# Antibody Fv design against NblA

The target is phycobilisome degradation protein NblA from Oscillatoriales.

Target sequence: MEIQGDRLSTEQLVERILLSGEVSRIDREQLKLALLNDSITEKELVLIEQVLDRVRKGLLNIVDKNSI

Starting Fv, numbered sequentially along each chain: VH: EVKLEESGGGLVQPGGSMKLSCVASGFFFSLSPINWVRQSPEKGLEWVAEIRNGVYSTVTYYAESVKGRFTISSDKSKRSVYLQMNNLRAEDTGIYFCSLDYLGDDYWGQGTLVTVSS VL: QAVVTQESALTTSPGETVTLTCRSSTGPVIALRLLNWVQEKPDHLFTGLIGGTSNREPGVPARFSGSLIGDKAALTITGAQTDDEAIYFCALAVGNELVFGGGTKLTVL

All structures and binding changes here are predictions from a computational model, not measurements.

## CDR-H3 and the VL loops

The first candidate changes Y to L at position 102 of VH and L to V at position 32 of VL, and scores below the starting sequence. VH L102 still rests against target K32, while the shorter VL side chain, which brushed target residues 57 to 61, now reaches only K57 and G58. VH L31 gains contact with target L45, and VH E50 stops packing against target R56. Either change could be responsible, and neither is kept.

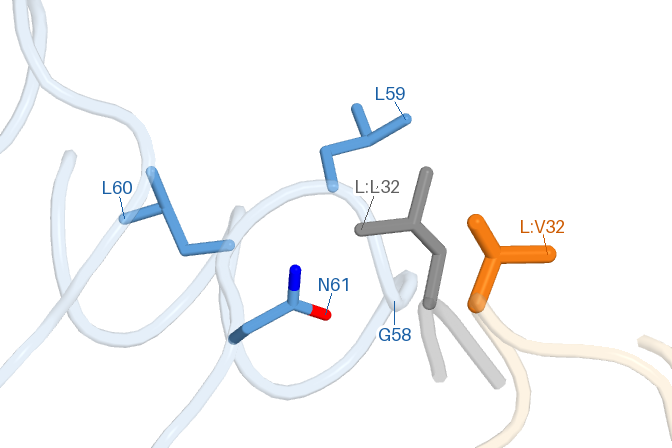
L to V at VL position 32 beside target G58, L59, L60 and N61, with the old side chain gray, the new one orange and target residues blue. In every panel, a dashed line is a polar contact in that particular model; the text follows the consensus of the predictions, so the two can differ.

Changing N to S at position 55 of VL, in CDR-L2, is expected to help. Serine keeps the hydrogen bond to target R28 and the contact with I62, trades a hydrogen bond to R25 for one to D64, and adds packing against V63. The smaller polar side chain may fit this stretch more closely. This candidate becomes the parent sequence, on which further changes are made.

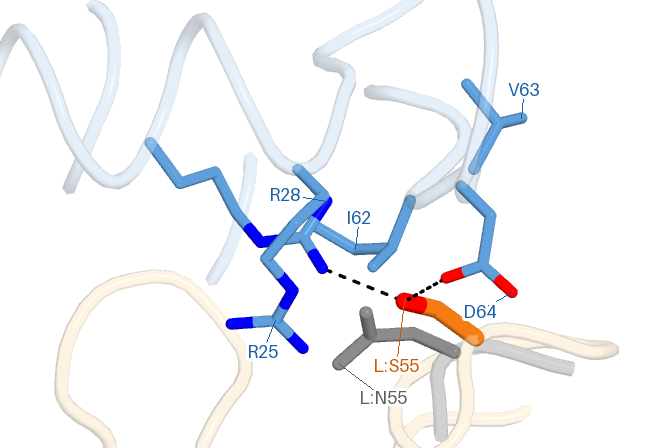
N to S at VL position 55, with target R25, R28, I62, V63 and D64.

Pairing R to K at position 52 of VH with R to M at position 33 of VL scores about level with the parent sequence. Lysine preserves the salt bridges from CDR-H2 to target E49 and D53, suggesting that either positive residue serves. Methionine gives up a hydrogen bond to the backbone of target G58 and most of the packing there, at no evident net cost. The pair is not adopted.

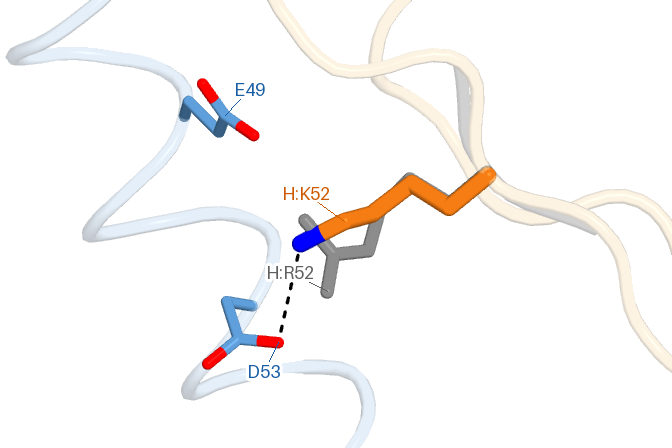
R to K at VH position 52, with target E49 and D53.

## The VH aromatics and CDR-L2

On its own, F to E at position 28 of VH, in CDR-H1, is expected to hurt. Phenylalanine lies against two helical leucines of the target, L35 and L45, whereas glutamate retains only L35. A charged group is probably a poor substitute for a ring on this nonpolar patch, and phenylalanine stays.

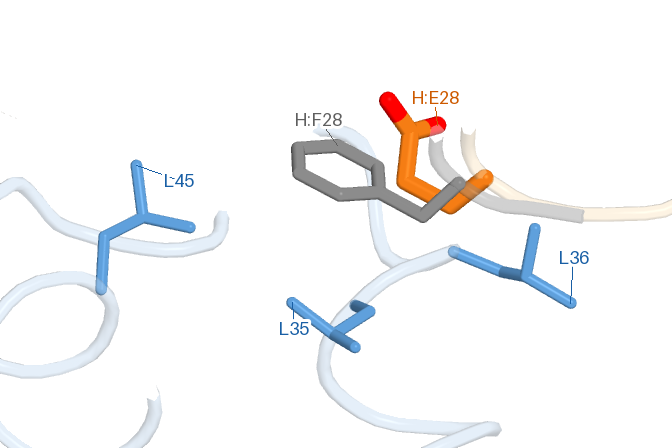
F to E at VH position 28, with target L35, L36 and L45.

A candidate with Y to S at position 102 of VH and E to Q at position 57 of VL scores far below the parent sequence and is dropped. A hydrogen bond replaces the ring's packing against target K32, and VH F28 loses target L45, although CDR-L2 gains hydrogen bonds. VL position 57 only grazes target R25 in either form, so lost VH packing is the likelier cause, though it is not isolated.

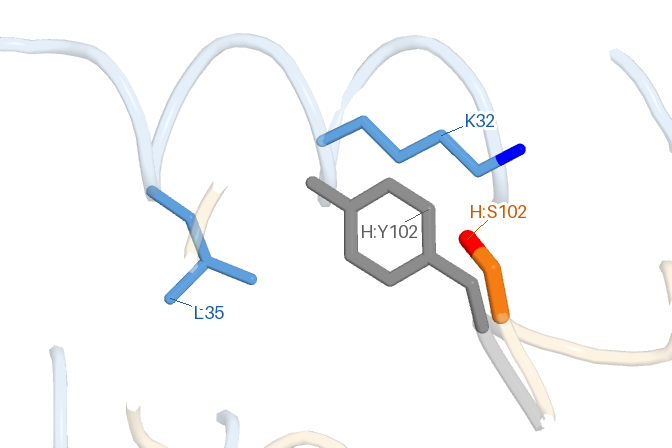
Y to S at VH position 102, with target K32 and L35.

Together, N to Q at position 35 of VH and S to T at position 55 of VL are expected to hurt. Both VH residues make only marginal contact with target R56. Threonine exchanges serine's hydrogen bonds to target R28 and D64 for bonds to the backbone of I62 and V63. Its extra methyl group may disturb the fit, but the VH change could also contribute. Neither is retained.

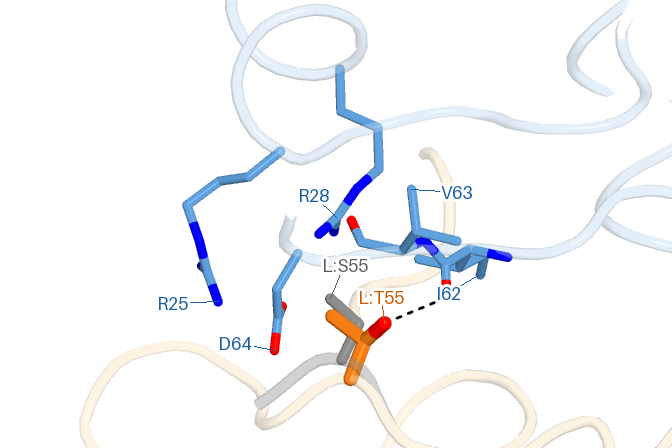
S to T at VL position 55, with target R25, R28, I62, V63 and D64.

## CDR-H2 and the target's acidic helix

With G to S at position 54 of VH and P to V at position 58 of VL, the candidate scores below the parent sequence and is set aside. Serine gains a hydrogen bond to target E49, while valine loses most of proline's contact with target R25. Glycine and proline both influence loop shape, so the cost may lie partly in the backbone.

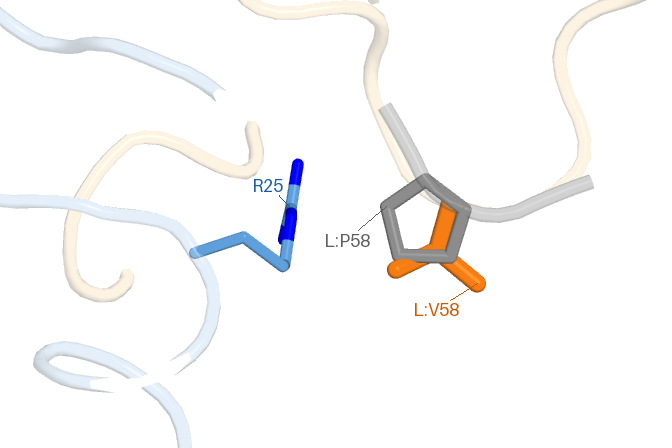
P to V at VL position 58, with target R25.

The single change R to D at position 52 of VH is expected to hurt. Arginine's salt bridges to target E49 and D53 disappear, leaving a negative charge close to D53. Given that the lysine candidate holds level, this points to a preference for positive charge. Arginine remains.

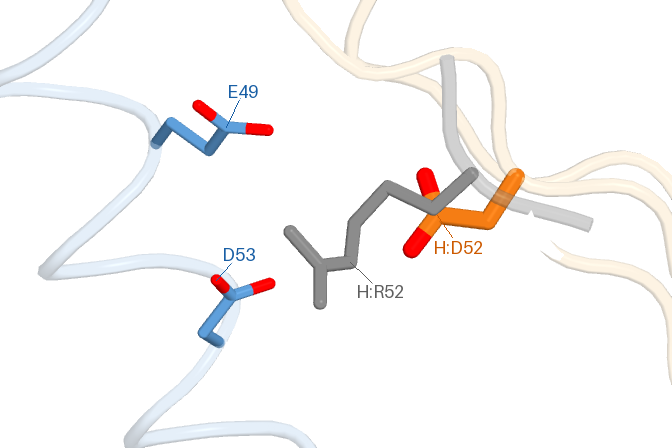
R to D at VH position 52, with target E49 and D53.

## CDR-H1 and CDR-L3

Combining F to Y at position 28 of VH with A to L at position 93 of VL scores above the parent sequence. Tyrosine spans target L35 and L45 just as phenylalanine does. In CDR-L3, leucine meets target R56 where alanine met K57, and VH R52 replaces VH E50 in packing against that arginine. The credit cannot be divided, and both changes enter the parent sequence.

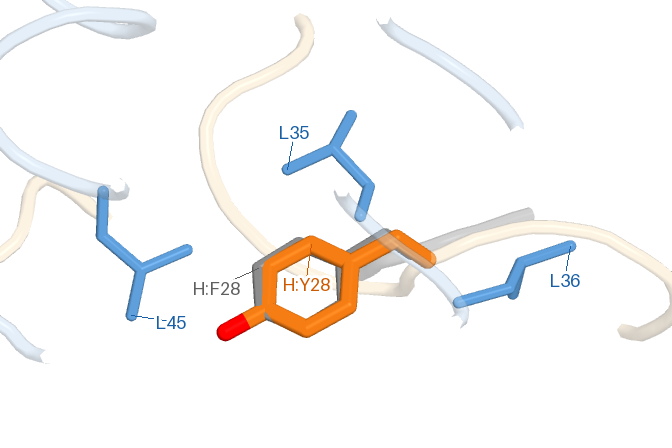
F to Y at VH position 28, with target L35, L36 and L45.

Changing Y to I at position 28 of VH is expected to hurt badly. Isoleucine contacts target L35 and L36 but loses L45. Being hydrophobic is apparently not enough: a short, branched side chain seems to lack the reach of a ring. Tyrosine is kept.

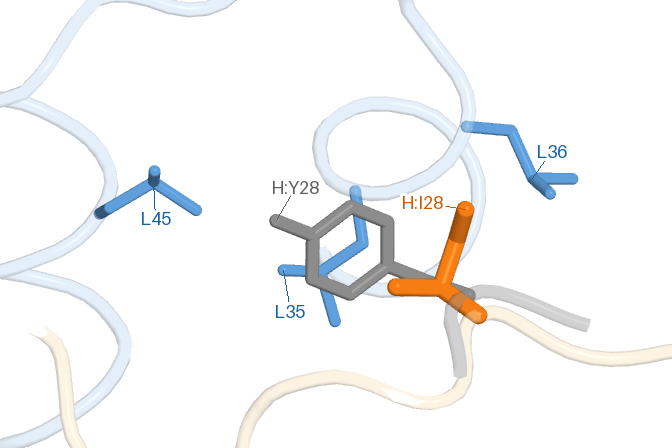
Y to I at VH position 28, with target L35, L36 and L45.

Two VH changes, Y to L at position 28 and S to R at position 32, score far below the parent sequence and are discarded. Leucine leaves target L35 and L45 and merely skims L36 and D38, while arginine makes only glancing contacts with target L35 and L36. Polar links to target R25 and D64 also vanish. This fits a need for a ring at VH position 28, though the arginine may share the blame.

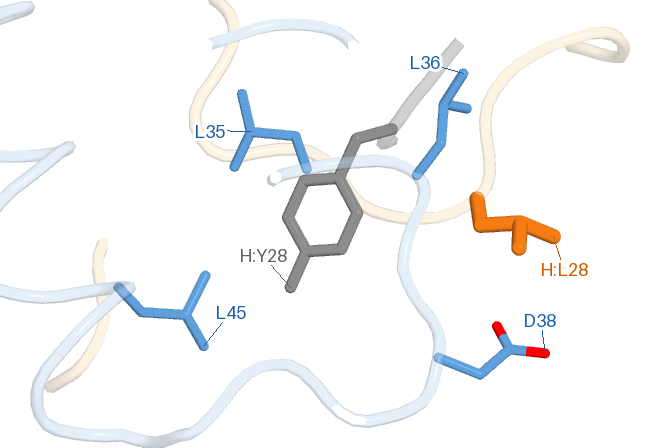
Y to L at VH position 28, with target L35, L36, D38 and L45.

## CDR-H3 and the surrounding contacts

In CDR-H3, L to F at position 103 and G to V at position 104 of VH are together expected to help. Phenylalanine keeps the backbone hydrogen bond to target R28 and the packing against R28, L31, K32 and L52, and extends to L35 and I48. Valine settles against target I62, which glycine hardly reached. Fuller coverage of nonpolar surface plausibly outweighs packing lost at target E42 and R25. The parent sequence takes both changes.

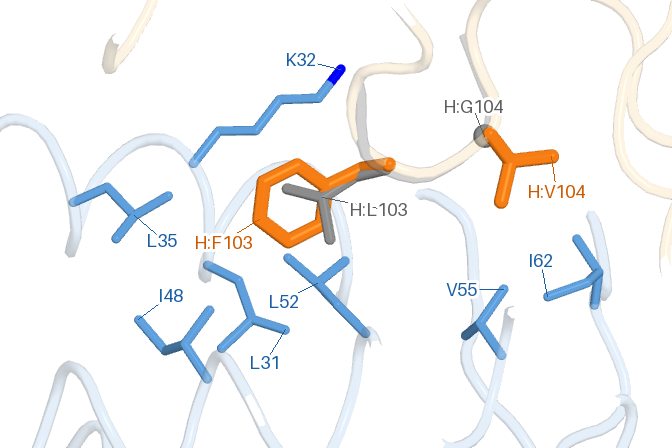
L to F at VH position 103 and G to V at position 104, with target L31, K32, L35, I48, L52, V55 and I62.

A candidate carrying E to Y at position 50 of VH and R to W at position 56 of VL scores below the parent sequence. Tyrosine touches target R56 but cannot replace glutamate's salt bridge to it. Tryptophan retains the backbone hydrogen bonds to target R25 and D64 and adds packing against D64. The missing charge pair is one possible explanation, and neither change goes forward.

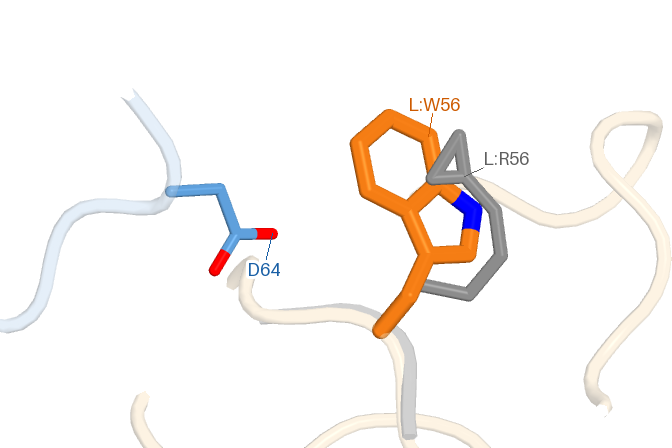
R to W at VL position 56, with target D64.

Little difference is expected from Y to T at position 56 of VH with R to F at position 33 of VL. Threonine loses tyrosine's hydrogen bond to target E42 and its packing against E42 and V46, while phenylalanine loses target G58. VH V55 regains contact with target E42, but the contacts do not really explain the even result. The parent sequence stands.

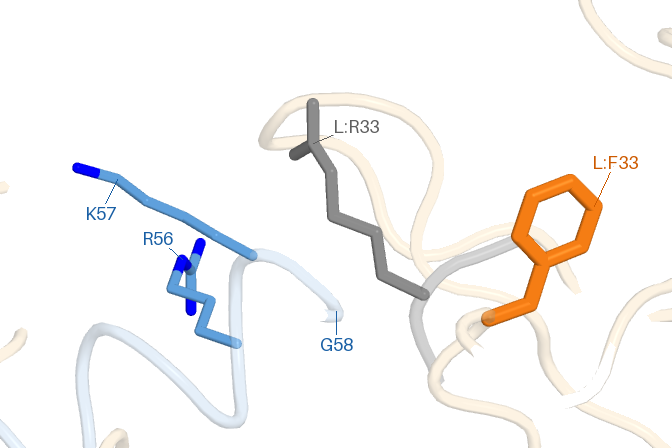
R to F at VL position 33, with target R56, K57 and G58.

Alone, Y to W at position 102 of VH scores far below the parent sequence. Tyrosine packs only against target K32, whereas tryptophan also reaches L31, L35 and L52 and hydrogen-bonds to the backbone of R28. Meanwhile, VH F103 loses its backbone hydrogen bond to target R28 and its contact with K32. The larger ring appears to gain its contacts by displacing its neighbor, and tyrosine stays.

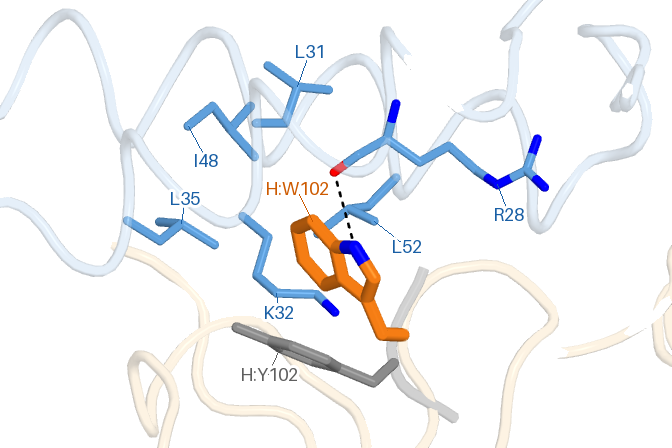
Y to W at VH position 102, with target R28, L31, K32, L35, I48 and L52.

Changing Y to N at position 28 and F to Y at position 103, both in VH, is expected to hurt greatly. Asparagine hydrogen-bonds to the backbone of target L35 but loses L45. VH Y103 bonds to the backbone of target I48, yet gives up the R28 hydrogen bond and packing against L35 and I48. Added polarity may suit neither site, though the effects are not separated. Both changes are dropped.

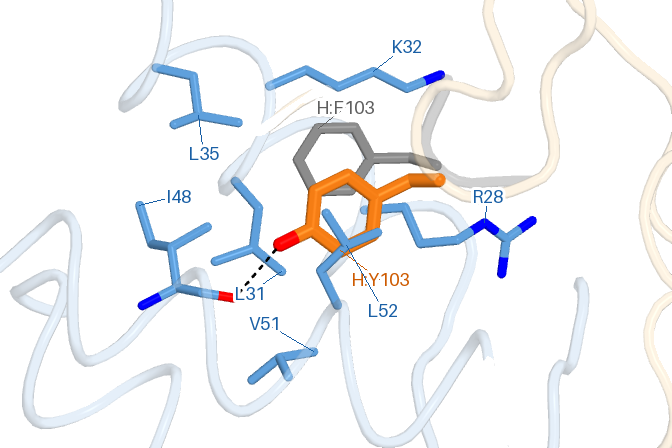
F to Y at VH position 103, with target R28, L31, K32, L35, I48, V51 and L52.

## The whole interface

The best design scores far above the start and has a confidently predicted interface. In VH it carries F to Y at position 28, L to F at position 103 and G to V at position 104. In VL it carries N to S at position 55 and A to L at position 93.

Final Fv: VH: EVKLEESGGGLVQPGGSMKLSCVASGFYFSLSPINWVRQSPEKGLEWVAEIRNGVYSTVTYYAESVKGRFTISSDKSKRSVYLQMNNLRAEDTGIYFCSLDYFVDDYWGQGTLVTVSS VL: QAVVTQESALTTSPGETVTLTCRSSTGPVIALRLLNWVQEKPDHLFTGLIGGTSSREPGVPARFSGSLIGDKAALTITGAQTDDEAIYFCALLVGNELVFGGGTKLTVL

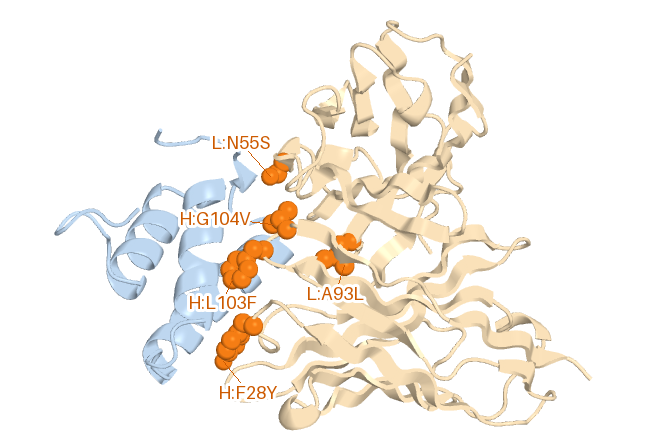
The final complex, with the target pale blue, the binder pale orange and side chains that differ from the start as orange spheres.

The predictions favor closely fitted rings over the target's nonpolar helical surface. VH position 28 calls for tyrosine or phenylalanine spanning target L35 and L45. In CDR-H3, the preferred set is VH Y102 against target K32, VH F103 among target L31, L35, I48 and L52, and VH V104 on target I62, with the last two supported only as a pair.

Around this core, the predictions favor a small polar serine at VL position 55 and a positive residue at VH position 52. The best design also meets target R56 with VH E50 and VL L93, and target R25 and K32 with VH D105, though none of these is tested alone. Changes to avoid are nonaromatic residues at VH position 28, aspartate at VH position 52 and tryptophan at VH position 102. Candidates with a smaller residue at VH position 102 or tyrosine at VH position 103 also score lower, although each carries a second change.